# Designing a minibinder against a bacterial 8-oxo-dGTP diphosphatase

Our target is a bacterial 8-oxo-dGTP diphosphatase, with this sequence: MSADNLPILHVVSGVIQNPEGLYFVALRPPHVPFSGVWEFPGGKIEPGESAYEALVRELQEEVGIQVHAARPLLQFEHTYPARIINMSAWSIDAFEGEPHGAEGQEFDWVNIDKLLTLTFPDANYTLIHHLTSRTHLL

Our starting minibinder: GFKAVGVFKHKDKIIVYVEDLDGVYYNYPKKIKDPEKAYKLTLFLLKKLGVKLAKPVKNLEEFKKLVQ

A model of the two together, with the target as the first chain:
Amino acid sequence: MSADNLPILHVVSGVIQNPEGLYFVALRPPHVPFSGVWEFPGGKIEPGESAYEALVRELQEEVGIQVHAARPLLQFEHTYPARIINMSAWSIDAFEGEPHGAEGQEFDWVNIDKLLTLTFPDANYTLIHHLTSRTHLL
Amino acid sequence: GFKAVGVFKHKDKIIVYVEDLDGVYYNYPKKIKDPEKAYKLTLFLLKKLGVKLAKPVKNLEEFKKLVQ
């Protein structure tokens, strides 16, 4: 339950998988909030952008890919003391280009068990648990 | 079936996309740099698919502002 007066920051995240089913994750660079932790690529939705438009922009900037198709995977809120994060997570159905750290950041392709061992910002664990629930039933 | 057509500028290109009834988003596959060509394509898709533009515009001049 969010507090009535906390600002809401709207963000998107992209869940990118390769043909082997590994997930693309990136290490936050130094000099930014939460540096040194892993994340799914994404960022803030800018004024005038839809979530899809922000997703396309952020993944080109951070991962070096051109998204051709995507679908909503999960939307949730996470409350920090000073703000609410409204996270819109998307599954990337089709893209062009080779995913990499397009801003120079370290990246990795990890399986579902590795996701559970990496350190992420607190808001990302809802998404990670969603992904692990789907995978463990297979 | 489709729910909507959207358009936005990305770098030096204009992306026209559609959202289907299942909520999947797809980009129109051709690269478009000319706002007038993008506008004509958008109008064609709106009419052909019977859907609304996600960010309404009344004419070419409003459309150009949206994709500049």

Every structure here is predicted, and every verdict on binding is computed from those structures rather than measured.

## The third strand and its surroundings

Let's begin with two binder substitutions, Y25→W and N27→L. Y25 rests against the target's Y52 and W90 and forms a backbone hydrogen bond with its A70. N27 lies against target Y52 and H68, and hydrogen-bonds to Y52 and the backbone at V67 and H68. In this variant, the predicted bond with the target is far weaker than in the parent sequence, our best design so far. No reliable bound arrangement emerges. Leucine's side chain cannot hydrogen-bond and tryptophan needs extra room, so either could be responsible.

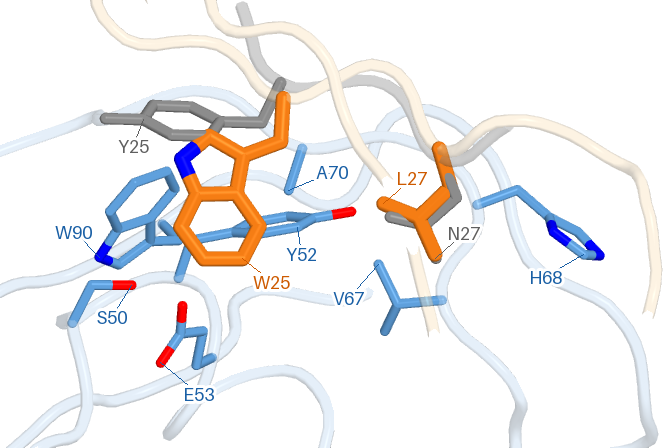
Y25→W and N27→L overlaid on the parent pose near target Y52, H68 and W90, with old side chains gray, new ones orange and target residues blue. Dashes in these pictures mark polar contacts in a single prediction; only those that persist from model to model count as bonds in the text.

Next comes L46→V, in the binder's first helix, where leucine has no lasting contact with the target. Introduced into the binder, it gives a predicted affinity that is essentially conserved. Valine makes no lasting contact either, and we keep the parent sequence.

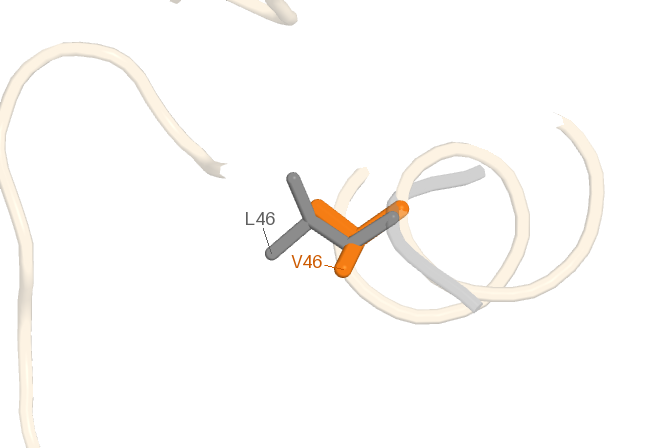
L46→V, with no target residue near enough to draw.

Now take V24→R with K55→E. The binder's V24 leans on target R71, while its loop residue K55 forms a salt bridge with target E53 and a hydrogen bond to the backbone of G48. With both substitutions, the binder's modelled hold on the target is about unchanged. R24 still lies against R71, despite their like charges, and E55 loses the lysine's contacts. Both look unfavorable, so the contacts don't explain the tie. Neither is kept.

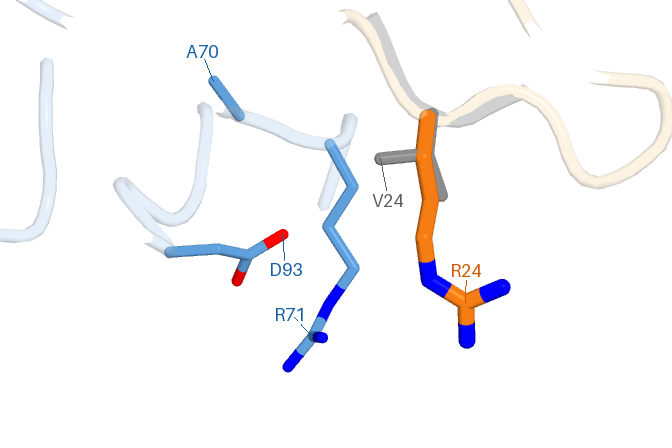
V24→R beside target A70, R71 and D93.

Further along the third strand, we try Y26→L, replacing a ring that sits against target A69. Once it is introduced, the predicted interaction weakens sharply. The binder no longer has a dependable placement. Perhaps leucine cannot match the broad, flat face with which tyrosine covers the small alanine or supports its own strand.

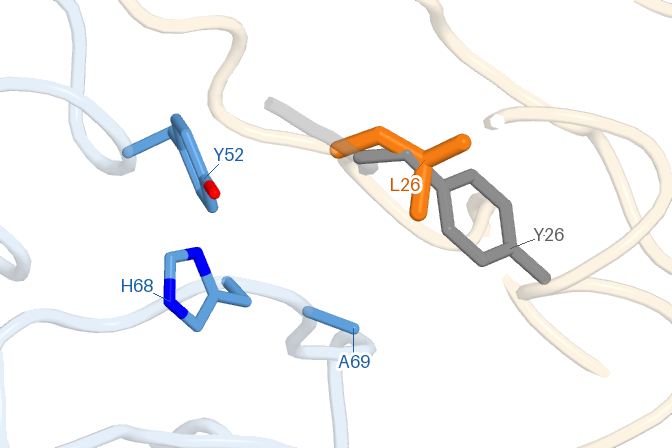
Y26→L near target Y52, H68 and A69.

## The sheet facing the target's helix

The binder's F8, in the first strand, lies across E53 and V56 of the target's helix. Consider F8→V, which tends to worsen predicted binding severely. No convincing complex forms. Valine suits a strand, but it is probably too short to cover the helix as phenylalanine does.

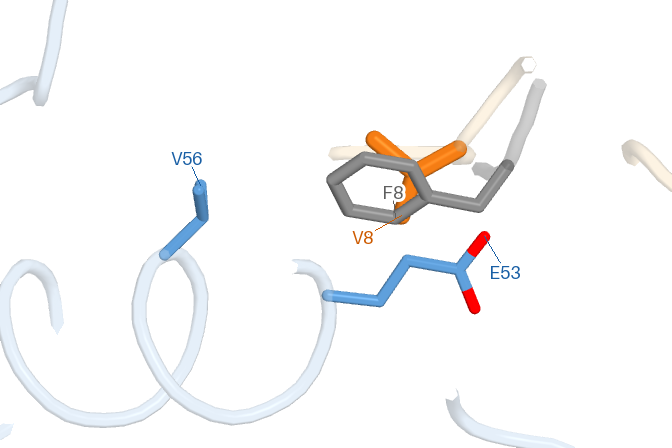
F8→V facing target E53 and V56.

Next door, we try V7→Y, where valine only grazes target E53. In the V7→Y variant, the computed bond with the target is much weaker than in the parent sequence, and the binder's placement becomes uncertain. So slight a contact hardly explains this. Adjacent side chains on a strand point opposite ways, so the large ring may crowd the binder's own core.

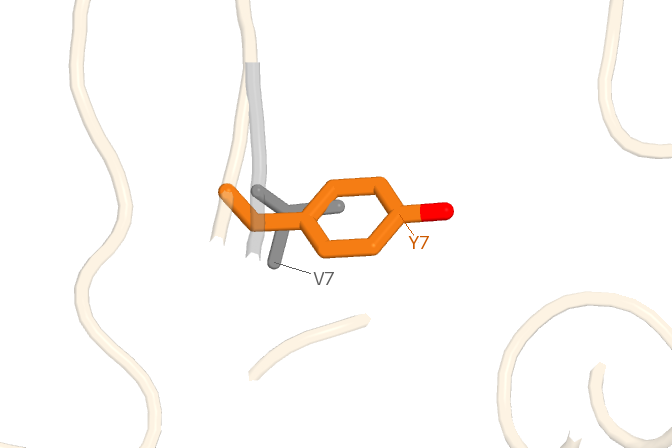
V7→Y overlaid on the parent pose, with no target residue within drawing range.

Back on the third strand, we pair G23→L with Y25→Q. G23 brushes target A70, R71 and P72, and Y25 sits against target Y52 and W90. Together, the substitutions give a predicted affinity that is badly compromised, with no trustworthy bound structure. Leucine may not fit where glycine does, or glutamine may be a poor stand-in for an aromatic ring. We can't separate the two.

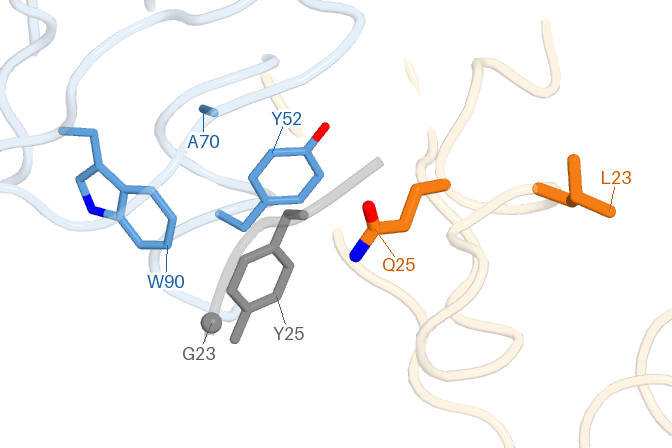
G23→L and Y25→Q overlaid on the parent pose near target Y52, A70 and W90.

## The loop and the supporting strands

Now we combine V18→A and K55→R. V18, in the binder's second strand, has no persistent target contact, while K55 reaches target E53 and G48. With this pair, the predicted hold on the target tightens. R55 keeps the salt bridge and the hydrogen bond, and A18 stays out of the interface, so the contacts don't reveal which helps. Both enter the parent sequence.

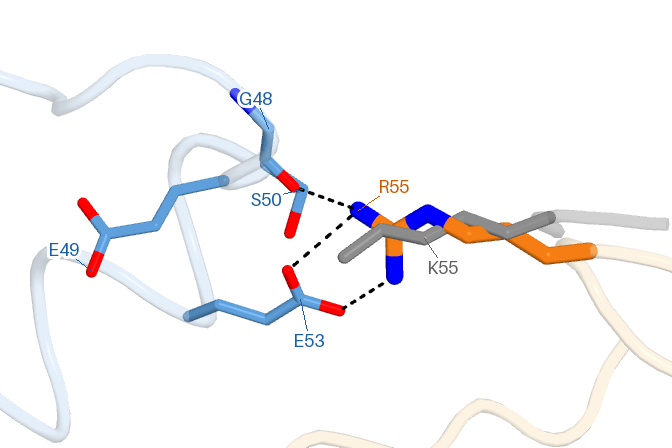
K55→R beside target G48, E49, S50 and E53.

We follow with R55→L, replacing the arginine that links to target E53 and G48. Once it is introduced, the modelled interaction weakens. Leucine makes neither link, which suggests that this acidic patch favors a positive hydrogen-bond donor. Yet glutamate was tolerated here alongside V24→R, so the charge seems useful without being essential. Arginine stays.

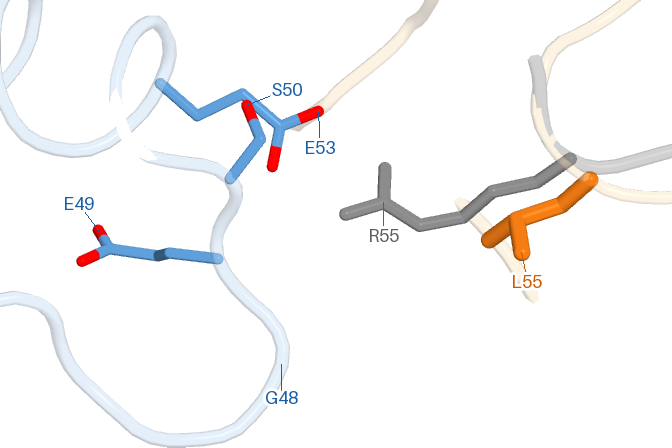
R55→L near target G48 and E53.

The binder's A4, early in the first strand, has no regular contact with the target. Consider A4→S, which tends to improve predicted binding. Serine has no such contact either, so any benefit is presumably indirect, perhaps through the binder's fold. We carry S4 forward.

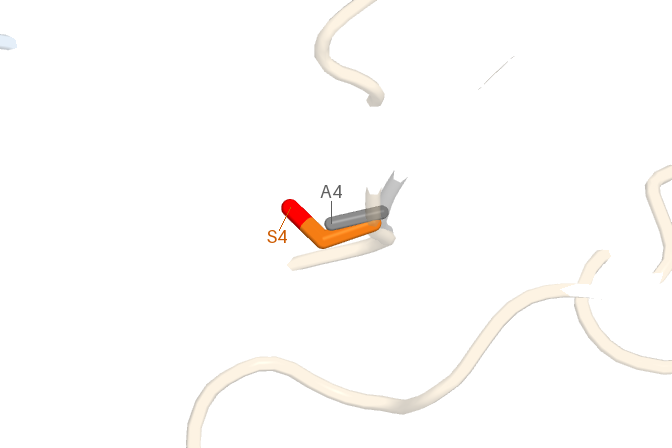
A4→S, with no target residue close enough to show.

Returning to the loop, R55→K puts lysine back where arginine engages target E53 and G48. In the R55→K variant, the predicted bond with the target is about as strong as in the parent sequence. Lysine makes the same links, so either positive side chain seems to serve. This hints that V18→A supplied the earlier gain, although it is never tested alone. We keep R55.

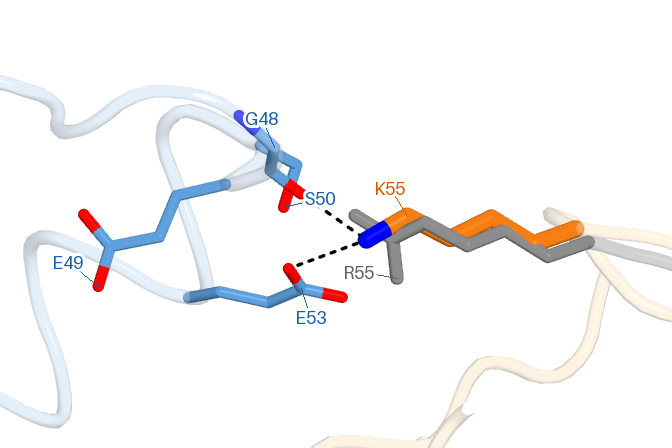
R55→K near target G48 and E53.

## The aromatic face and the binder's helix

Next we pair Y17→A with Y25→F. The binder's Y17, in the second strand, lies against target Y52 and E53 and hydrogen-bonds to E53, while Y25 meets target Y52, W90 and A70. Introduced together, they give a computed affinity that is compromised. F25 preserves the tyrosine's contacts, but A17 merely skims Y52. The binder's F8 gains contact with target Y52, and its H10 with target V56, apparently without making up the difference. Losing Y17's ring and hydroxyl is the likelier cause, though this pair can't prove it.

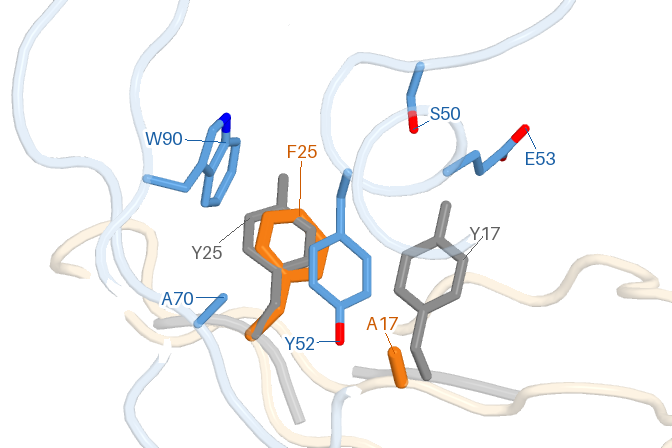
Y17→A and Y25→F around target Y52, E53 and W90.

At the same two tyrosines, both touching target Y52, we try Y17→L and Y25→R. With these, the predicted hold on the target loosens drastically, leaving no credible complex. Both rings are gone, and arginine brings a charge toward target Y52 and W90. Either substitution might disrupt this aromatic cluster.

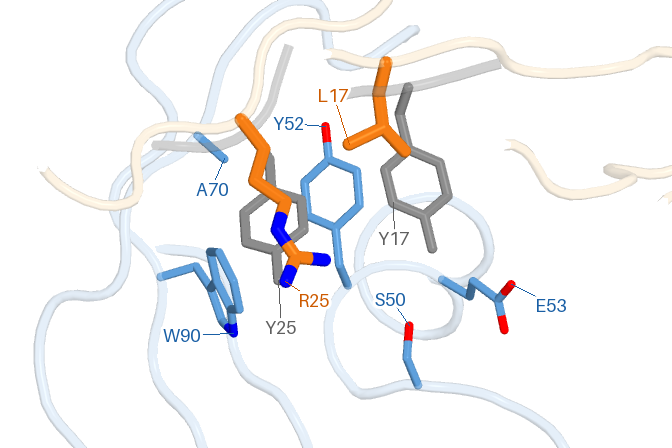
Y17→L and Y25→R around target Y52, E53 and W90.

Then comes Y26→R, at the ring resting on target A69. Once it is introduced, the modelled interaction weakens greatly, and the binder finds no settled position. Neither hydrophobic leucine nor long, charged arginine replaces this tyrosine, which suggests that the ring's shape matters.

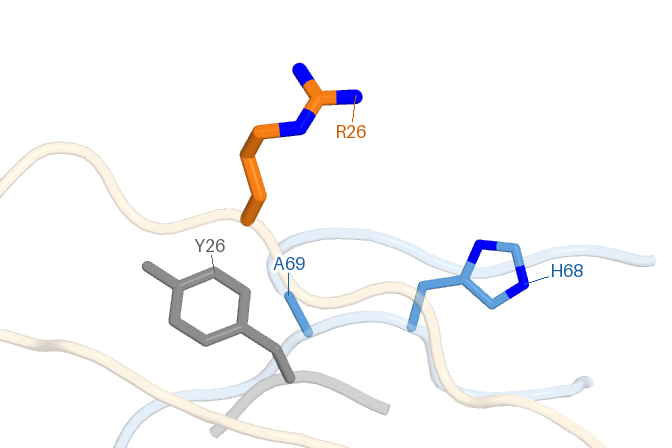
Y26→R overlaid on the parent pose beside target H68 and A69.

The binder's L46 still makes no sustained target contact, but the parent sequence now carries S4, A18 and R55. Consider L46→V again, which here tends to improve predicted binding. Valine also stays clear of the target, so contacts don't explain the gain. The earlier tie suggests that the effect depends on the rest of the binder, or partly reflects variation between predictions. V46 joins the parent sequence.

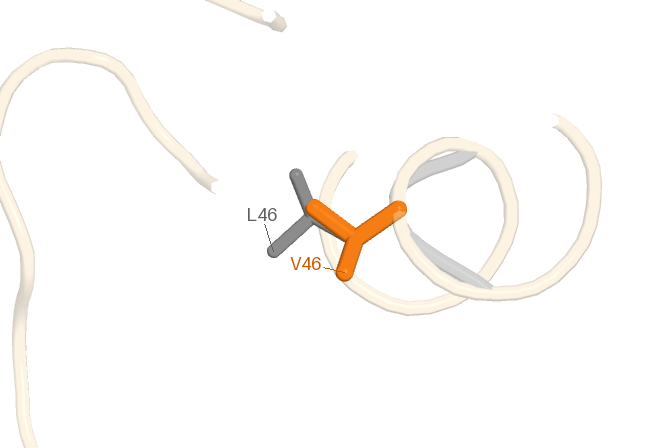
L46→V, with no target residue near enough to appear.

We now pair F8→Y with Y25→L. F8 covers target E53 and V56, and Y25 lies against target Y52 and W90. In this variant, the predicted bond with the target is far weaker than in the parent sequence, and no reliable arrangement emerges. The added hydroxyl at position 8 may be hard to bury, or the ring at position 25 may be missed. Neither is kept.

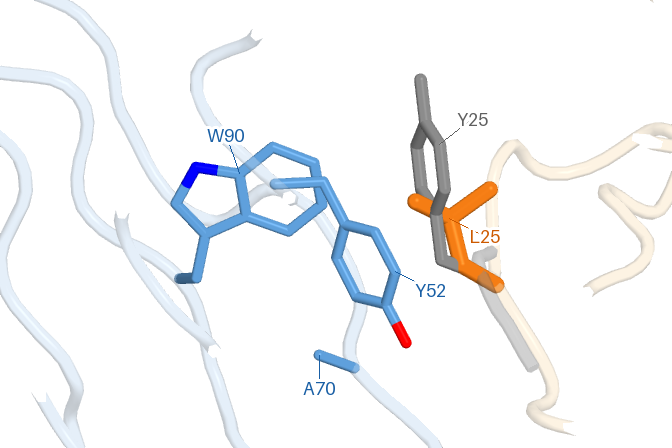
Y25→L near target Y52, A70 and W90.

## The whole interface

The best design overall carries A4→S, V18→A, L46→V and K55→R: GFKSVGVFKHKDKIIVYAEDLDGVYYNYPKKIKDPEKAYKLTLFLVKKLGVKLARPVKNLEEFKKLVQ

Its interface is confidently modelled, and its predicted binding is far better than at the start. Of the four substituted residues, only R55 steadily touches the target.

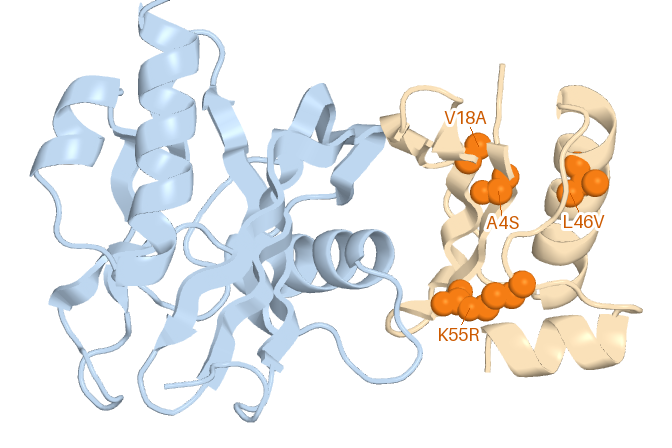
The final complex, with the target pale blue, the binder pale orange and side chains that differ from the start as orange spheres.

So what does this target want? The predictions favor a binder strand paired with the target's backbone at H68 and A70, with an aromatic ring at position 25 against target Y52 and W90, tyrosine at 26 over target A69, and asparagine at 27 for hydrogen bonding. Against the target's helix, they favor phenylalanine at 8 and tyrosine at 17, with lysine or arginine at 55 to meet target E53. The evidence for 17, 25 and 27 comes only from paired substitutions, and the binder's H10, against target R57, Q60 and E61, goes untested.

Behind this face, the predictions favor the combination of S4, A18 and V46. They argue against trading interface rings for small, aliphatic or charged side chains, against leucine at 55, and against adding bulk at 7 and possibly 23.